The binder, a nanobody, covers a mostly helical face of a CdiI immunity protein domain-containing protein from Streptomyces. This surface combines exposed hydrophobic side chains with a histidine and several acidic residues. All structures and effects on binding described here are computed predictions, and none is measured.

Target sequence: MNQQEVQALLDLIHLDGRVDDLAAAARSASGGRIDEVAHLSPERAIGVLDKFLSGSVSARELTEWAEVVHSLDTIGVTEEHEDLLIQLLFEISTPELFYEISAETCSRWIARLRQAIS

Starting nanobody: EVQLLESGGGLVQPGGSLRLSCAASGFDSGVYLESWVRQAPGKGPEWVSGIIIELGKPYYAASVKGRFTISRDNSKNTLYLQMNSLRAEDTAVYYCARHELSSLSDNSSPRGQGTLVTVSS

Predicted complex (target, then binder):
């Protein structure tokens, strides 16, 4: 992938912009590729959850973020925390199965993620 | 329209084993993640295990890692959960769930009616 395509994936992972625009750019950059090129880490996930807590990102946008990140073969999760990060992405992308996305649930996730990297 | 049917639940002693199945029927495209989710009486749903279909990579909650094994038979469109070294806290209704790559038109992930696992001495 070229430098601009990798940056589109990273911008999505960080949720640096409007999720609809970021998702479109990341899907286009991924194409049909299956190589993991960019990775969600606990630190990056915490950053996105903090954007929700600060009010920069809505619950709908957070759910969309989790769905797109989870669905792209070019985006992986860091090996040291695979199980935890996949759980995060699945739960956030399917709140109808688990819980409403709220300050409480996101704060609990941040605590879990911080514990995992300490 | 996809329908999911869980089976294999039952009553088992602590330390025992069970194998759960989730058979899917109907047309099935766009599915990229399958999971087992359980719900114990009086508790919220708990993600147990998942598998990314294209990669075949399994993932586990910490509470079950090393004891449970998720697998899939693509030719039968069936998801399995082998549960070993069962404990009382594993008692729950177990559901399979699918996460589909969709265009935003559908807000629900399909899941079955569940199968009861009771671990009791």
């Amino acid at each position: 992938m070229n430098q601009q395509e990798v940056q589109a994936l990273l911008d999505l992972i960080h949720l640096d912009g409007r999720v609809d625009d970021l998702a479109a750019a990341a899907r286009s950059a991924s194409g049909g590729r299956i190589d993991e090129v960019a990775h969600l880490s606990p630190e990056r996930a915490i950053g996105v959850l903090d954007k929700f807590l600060s009010g920069s990102v809505s619950a709908r946008e957070l759910t969309e973020w989790a769905e797109v990140v989870h669905s792209l073969d070019t985006i992986g999760v860091t090996e040291e925390h695979e199980d935890l990060l996949i759980q995060l992405l699945f739960e956030i992308s399917t709140p109808e199965l688990f819980y409403e996305i709220s300050a409480e649930t996101c704060s609990r996730w941040i605590a879990r993620l911080r514990q995992a990297i300490s | 329209e996809v329908q999911l049917l869980e089976s294999g639940g039952g009553l088992v002693q602590p330390g025992g084993s069970l194998r759960l199945s989730c058979a899917a029927s109907g047309f099935d495209s766009g599915v990229y993640l399958e999971s087992w989710v359980r719900q114990a009486p009086g508790k919220g749903p708990e993600w147990v295990s998942g598998i990314i279909i294209e990669l075949g990579k399994p993932y586990y909650a910490a509470s079950v890692k090393g004891r449970f094994t998720i697998s899939r038979d693509n030719s039968k469109n069936t998801l399995y959960l082998q549960m070993n070294s069962l404990r009382a806290e594993d008692t729950a209704v177990y559901y399979c769930a699918r996460h589909e790559l969709s265009s935003l038109s559908d807000n629900s992930s399909p899941r079955g009616q569940g199968t009861l696992v009771t671990v009791s001495s």

Numbering is sequential along each chain and follows no antibody scheme. Initially, the binder's framework residues Val37, Pro45 and Trp47 gather around target Phe98, while its Leu33, Ser35 and Trp47 meet target Phe90. Binder Lys57 and Lys65 form salt bridges with target Glu82 and Asp83, respectively. Each trial alters the running best, beginning with this nanobody.

## Trial 1: Leu33Pro/Glu34Asp/Ser103Asn

In CDR1, Leu33 rests against target His70 and Phe90, while neighbouring Glu34 and CDR3's Ser103 have no lasting contacts. The predicted verdict on Leu33Pro/Glu34Asp/Ser103Asn is that it stabilizes binding, and all three substitutions carry forward.

Pro33 and Asn103 hold no steady contact, and Asp34 only grazes target Phe90. Elsewhere, binder His99 leaves target Thr94 to pack and hydrogen-bond with target His70. Binder Pro110 meets target Leu97, and binder Ser109 loses its backbone hydrogen bond to target Glu96. The benefit may be indirect, and no single substitution can claim it.

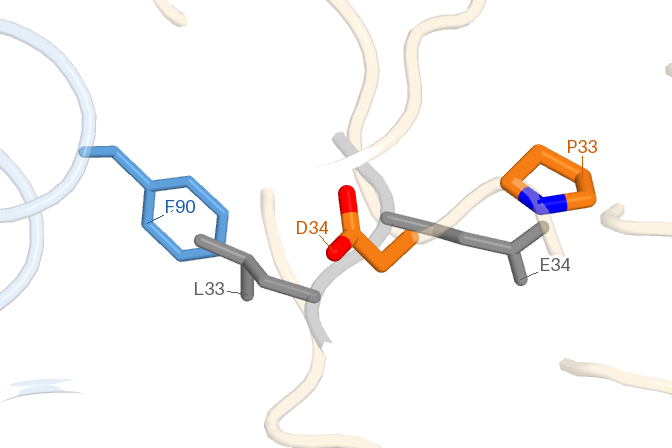
Leu33Pro/Glu34Asp near target Phe90, with the old binder laid onto the new pose, old side chains gray, new ones orange and target residues blue. These views use one predicted model apiece and draw its polar contacts as dashes; the text goes by what most predictions agree on, which may be fewer bonds.

## Trial 2: Asp28Ile

Asp28, in CDR1, has no regular partner on the target. Asp28Ile yields a binder predicted to grip about as firmly as the running best, and is not kept. Isoleucine finds no partner either, which probably explains the indifference.

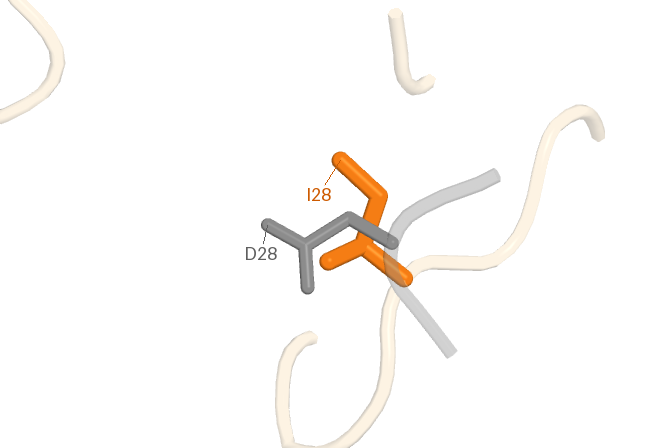
Asp28Ile, with no target residue close enough to draw.

## Trial 3: Leu55Asn

Leu55, in CDR2, brushes target Ile34 and Glu36. In the modelled complex, the Leu55Asn variant binds more favorably than the running best and replaces it.

Asn55 makes no persistent contact, though binder Asp34 now settles against target Phe90. A polar amide may suit this peripheral position better than a poorly buried leucine.

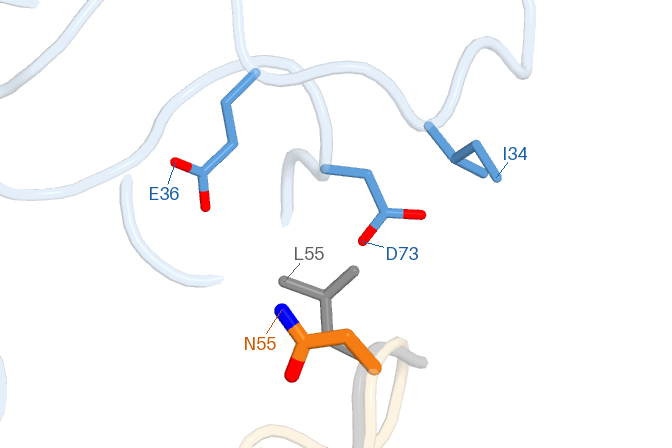
Leu55Asn with target Ile34, Glu36 and Asp73.

## Trial 4: Gly50Glu/Leu101Phe

CDR2's Gly50 just reaches target Phe90, and CDR3's Leu101 skims target Glu67. With Gly50Glu/Leu101Phe, predicted binding goes up, and both substitutions are kept.

Glu50 hydrogen-bonds to target His70 and lies against target Ile86. Phe101 still only skims target Glu67, and binder Asp34 loses its packing with target Phe90. A carboxylate is a good partner for a histidine ring, making Glu50 a plausible contributor, but this trial cannot separate the two substitutions.

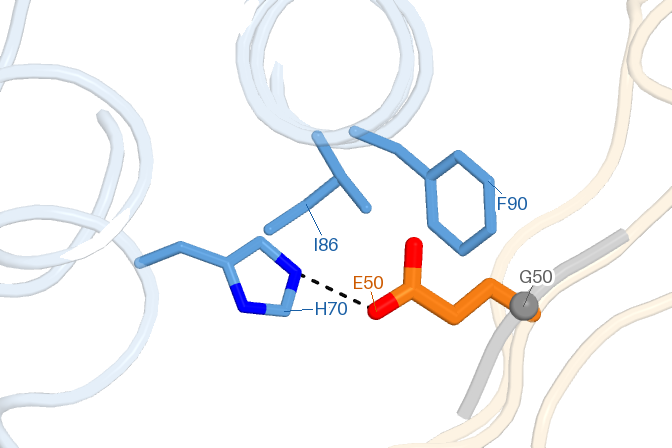
Gly50Glu with target His70, Ile86 and Phe90.

## Trial 5: Tyr59Leu/Glu100His/Ser102Tyr

CDR2's Tyr59 spans target Glu82, Asp83 and Ile86. In CDR3, Glu100 grazes target Glu67, and Ser102 makes a backbone hydrogen bond to it. Built from the running best, Tyr59Leu/Glu100His/Ser102Tyr is predicted to be much the weaker binder and is dropped.

Leu59 reaches only target Ile86, while target Asp83 loses its backbone hydrogen bond with binder Tyr60 and its packing with binder Lys65. His100 gains a hydrogen bond to target Glu96, and Tyr102 preserves the backbone bond. The loosening around target Asp83 may outweigh that gain.

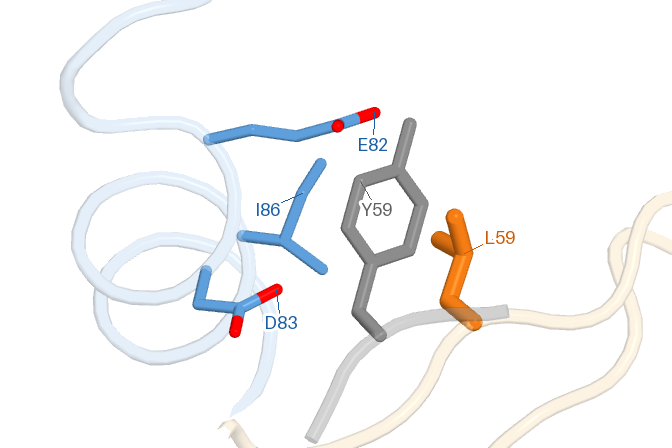
Tyr59Leu with target Glu82, Asp83 and Ile86.

## Trial 6: His99Asp

In the running best, CDR3's His99 sits against target His70 and Phe90 and hydrogen-bonds to target Ser93. His99Asp is computed to be roughly neutral for binding, so histidine stays.

Asp99 keeps both packing partners and moves its hydrogen bond to target His70, apparently an even trade.

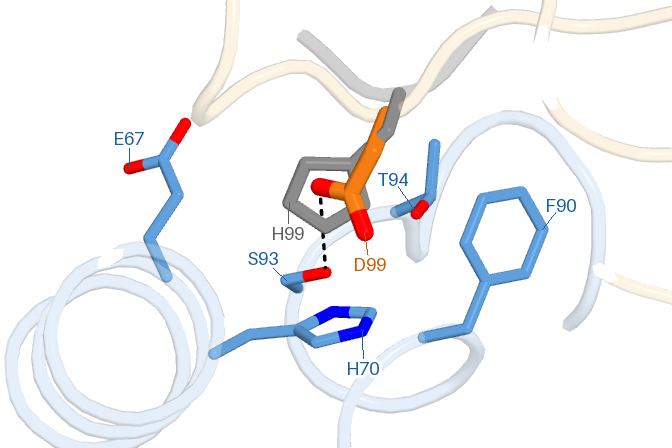
His99Asp with target Glu67, His70, Phe90, Ser93 and Thr94.

## Trial 7: Glu50Ile/Ala97Met

Glu50 engages target His70 and Ile86, while Ala97, at the base of CDR3, lightly touches target Leu97. Glu50Ile/Ala97Met yields a binder expected to grip far less firmly, and the running best stands.

Both new side chains meet target Phe90, and Met97 also presses on target Leu97, which loses its contact with binder Pro110. The hydrogen bond from position 50 disappears, and the added hydrophobic contact seemingly fails to compensate.

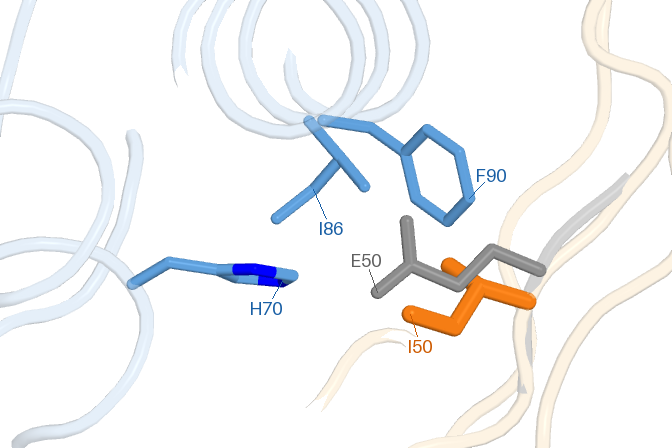
Glu50Ile with target His70, Ile86 and Phe90.

## Trial 8: Glu50His/Tyr59His

Histidines replace Glu50, the partner of target His70, and Tyr59, which covers target Glu82, Asp83 and Ile86. As modelled, Glu50His/Tyr59His binds far less favorably than the running best and is discarded.

His59 retains all three neighbours, now hydrogen-bonding to target Asp83. His50 touches target His70 and Phe90 without a hydrogen bond, and binder Lys65 and Pro110 lose packing. The missing carboxylate is a likely cause, though either substitution could contribute.

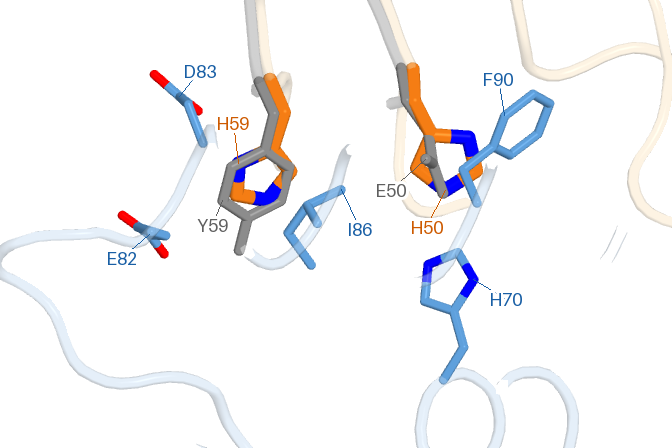
Glu50His/Tyr59His with target His70, Glu82, Asp83, Ile86 and Phe90.

## Trial 9: Tyr59Arg/Glu100Leu/Ser102Arg

These substitutions replace Tyr59, over target Glu82, Asp83 and Ile86, and two CDR3 residues beside target Glu67. With Tyr59Arg/Glu100Leu/Ser102Arg, predicted binding falls sharply, and none is kept.

Arg59 and Arg102 form salt bridges with target Glu36 and Glu67, respectively, and Leu100 meets target Ser71. However, binder Lys57 loses its bridge to target Glu82, and binder Trp47 leaves target Phe98. The new charge pairs appear to come at the expense of more useful contacts.

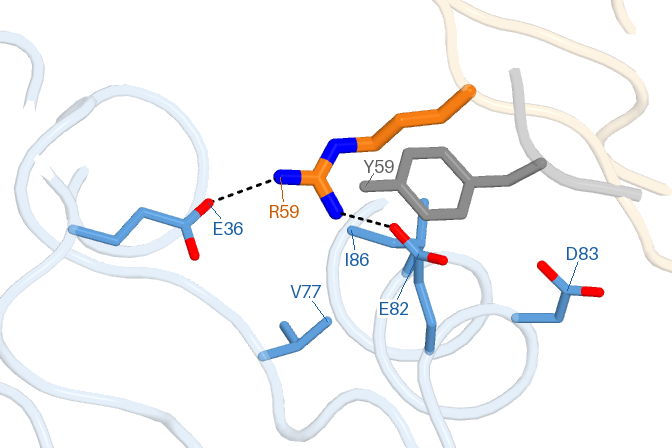
Tyr59Arg with target Glu36, Val77, Glu82, Asp83 and Ile86.

## Trial 10: Ile52Ser

Ile52, in CDR2, makes glancing contact with target His70. The Ile52Ser variant is predicted to bind neither appreciably more strongly nor more weakly than the running best, which remains.

Ser52 has no steady partner, while binder Trp47 picks up target Glu91. Isoleucine's bulk probably contributes little here.

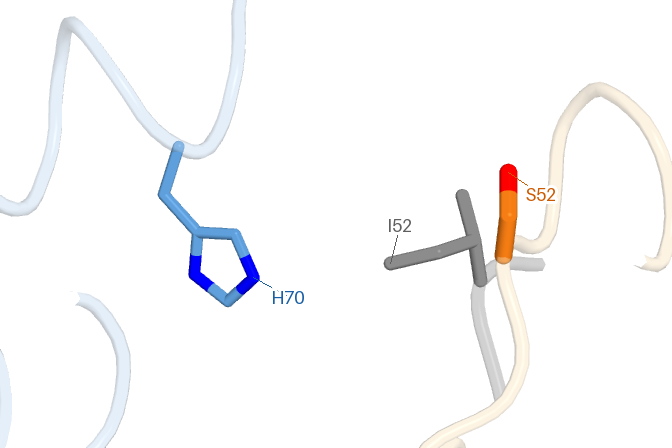
Ile52Ser beside target His70.

## Trial 11: Glu50Gly/Lys57Pro/Ser102Gly

All three original residues make polar contacts: Glu50 with target His70, CDR2's Lys57 with target Glu82, and Ser102 with target Glu67. The computed verdict on Glu50Gly/Lys57Pro/Ser102Gly is strongly destabilizing for binding, and it is set aside.

Gly50 and Pro57 lose hold of the target, and Gly102 merely brushes target Glu67. Binder Ile52 now leans on target His70 and Ile86, presumably too little to replace three polar interactions.

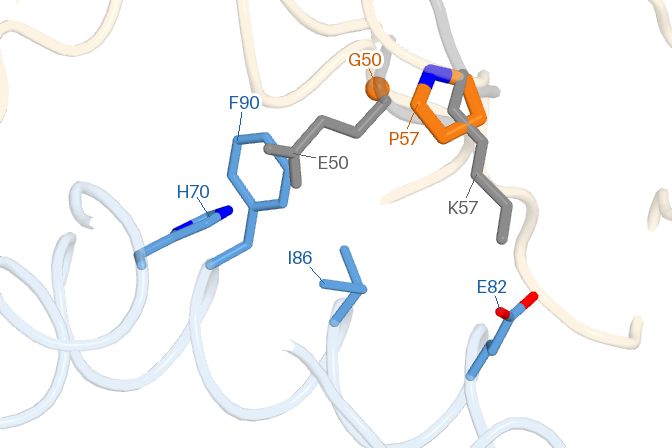
Glu50Gly/Lys57Pro with target His70, Glu82, Ile86 and Phe90.

## Trial 12: Glu50Leu

Here only Glu50 changes, the residue hydrogen-bonded to target His70 and resting on target Ile86. Glu50Leu gives a binder predicted to hold the target far less firmly than the running best, so glutamate stays.

Leu50 exchanges both contacts for packing against target Phe90. This isolates position 50: leucine is roughly glutamate's size but cannot form its side-chain hydrogen bond, suggesting that the site rewards polar pairing more than filled space.

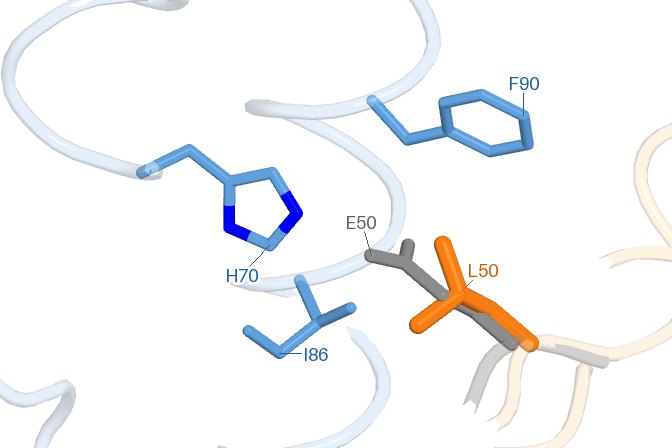
Glu50Leu with target His70, Ile86 and Phe90.

## Trial 13: Glu50Lys/Ala97Trp

One substitution reverses the charge facing target His70, and the other enlarges the alanine that grazes target Leu97. In the predicted complex, Glu50Lys/Ala97Trp binds much less favorably than the running best and is not adopted.

Lys50 touches target His70 without hydrogen-bonding. Trp97 spreads over target Phe90, Thr94, Glu96 and Leu97, and the binder shifts on the target, with its Lys65 and Pro110 losing packing. Both crowding and the lost carboxylate may matter.

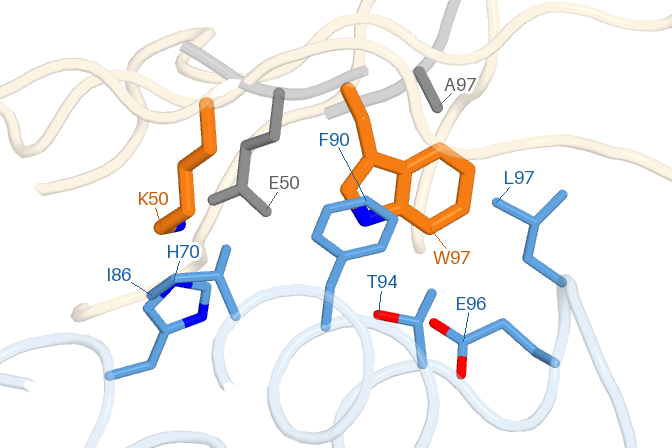
Glu50Lys/Ala97Trp with target His70, Ile86, Phe90, Thr94, Glu96 and Leu97.

## Trial 14: Ile52Val/Glu54Ser/Phe101Ile

CDR2's Glu54 lies near the like charge of target Asp73, while Ile52 and Phe101 skim target His70 and Glu67, respectively. With Ile52Val/Glu54Ser/Phe101Ile, predicted binding stays about level, and the running best is unchanged.

Ser54 hydrogen-bonds to target Asp73, Val52 has no lasting contact, and Ile101 still skims target Glu67. Relieving a repulsion looks helpful, and the contacts do not explain the lack of gain.

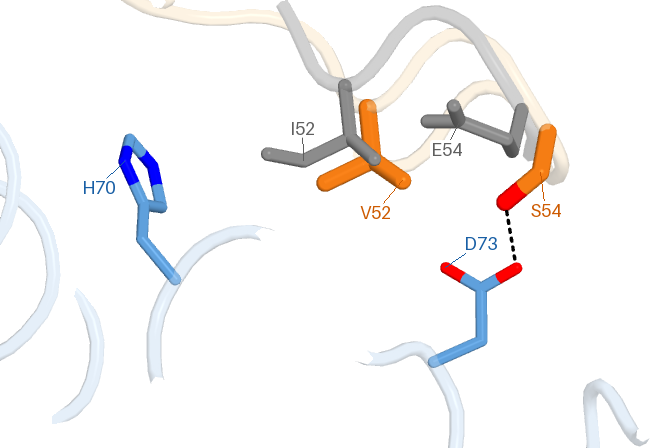
Ile52Val/Glu54Ser with target His70 and Asp73.

## Trial 15: Glu50Gly/Glu100Arg/Phe101Ile

Glu50 contacts target His70 and Ile86, whereas Glu100 and Phe101 only just reach target Glu67. Beside the running best, Glu50Gly/Glu100Arg/Phe101Ile is predicted to be the weaker binder and is dropped.

Arg100 lies against target Glu67, forms a salt bridge with target Glu96 and makes a backbone hydrogen bond with target Thr94. Ile101 adds a backbone hydrogen bond to target Glu67, but Gly50 only grazes target Phe90. The CDR3 gains may partly cushion the loss of Glu50.

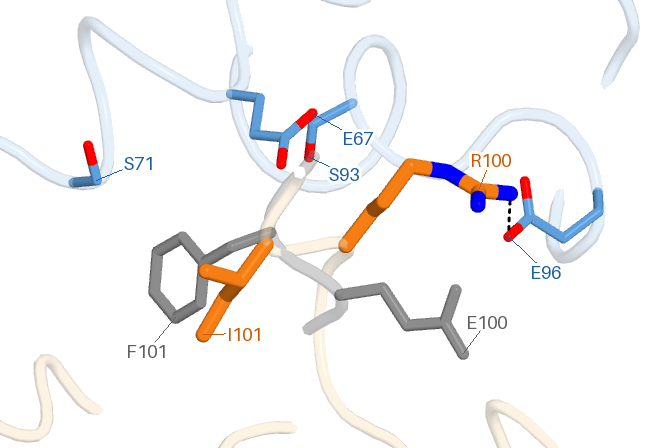
Glu100Arg/Phe101Ile with target Glu67, Ser71, Ser93 and Glu96.

## Trial 16: Glu50Phe/Tyr59Glu/Glu100Asn

Glu50 and Tyr59 together cover target His70, Glu82, Asp83 and Ile86, and Glu100 brushes target Glu67. Glu50Phe/Tyr59Glu/Glu100Asn is computed to destabilize binding greatly and is not kept.

Phe50 nestles against target His70, Ile86 and Phe90, Glu59 brings negative charge near target Glu82, and Asn100 has no steady partner. The binder repositions, losing its Lys57 salt bridge, its Tyr60 backbone bond and its Trp47 contact with target Phe98. Repulsion plausibly compounds the missing hydrogen bond at position 50.

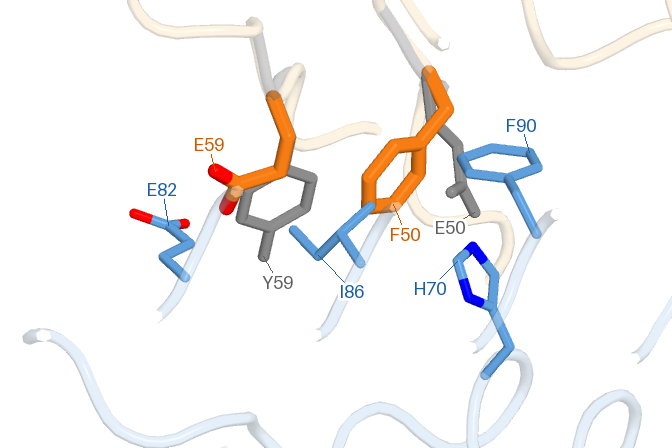
Glu50Phe/Tyr59Glu with target His70, Glu82, Ile86 and Phe90, the old binder laid onto the new pose.

## The final design

The overall best comes from trial 4 and carries Leu33Pro/Glu34Asp/Gly50Glu/Leu55Asn/Leu101Phe/Ser103Asn. It is predicted to bind far better than the starting nanobody, with a confidently modelled interface.

Final sequence: EVQLLESGGGLVQPGGSLRLSCAASGFDSGVYPDSWVRQAPGKGPEWVSEIIIENGKPYYAASVKGRFTISRDNSKNTLYLQMNSLRAEDTAVYYCARHEFSNLSDNSSPRGQGTLVTVSS

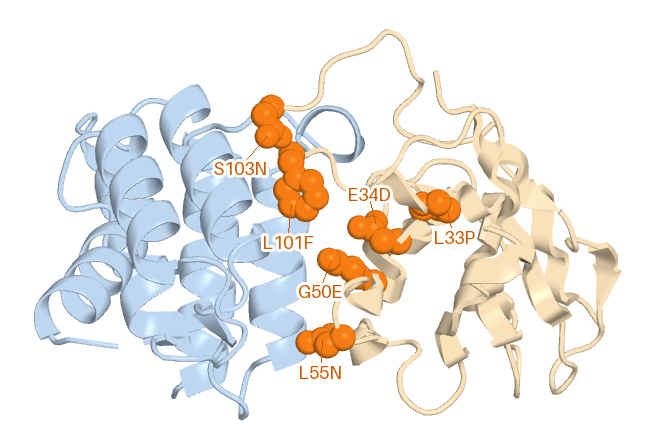
The whole final complex, with the target pale blue, the binder pale orange and side chains that differ from the start as orange spheres.

The predictions most clearly favor glutamate at binder position 50, hydrogen-bonded to target His70 and resting on target Ile86. They also favor keeping aromatic Tyr59 over target Glu82, Asp83 and Ile86, and positive Lys57 beside target Glu82, although neither binder residue is ever changed alone.

The binder's Val37, Pro45 and Trp47 supply hydrophobic cover for target Phe98, its Pro110 and Arg111 meet target Leu97, and its Lys65 pairs with target Asp83. Their importance rests on contacts alone. Binder position 99 accepts histidine or aspartate, each able to pack and hydrogen-bond. Peripheral position 55 prefers asparagine to leucine, while positions 28 and 52 tolerate the substitutions tried.

The predictions argue against hydrophobic, aromatic or positive residues, or glycine, at position 50. They also suggest caution with bulk at binder position 97 and negative charge beside target Glu82. On this surface, extra contacts do not appear to repay the loss of the glutamate that pairs with target His70.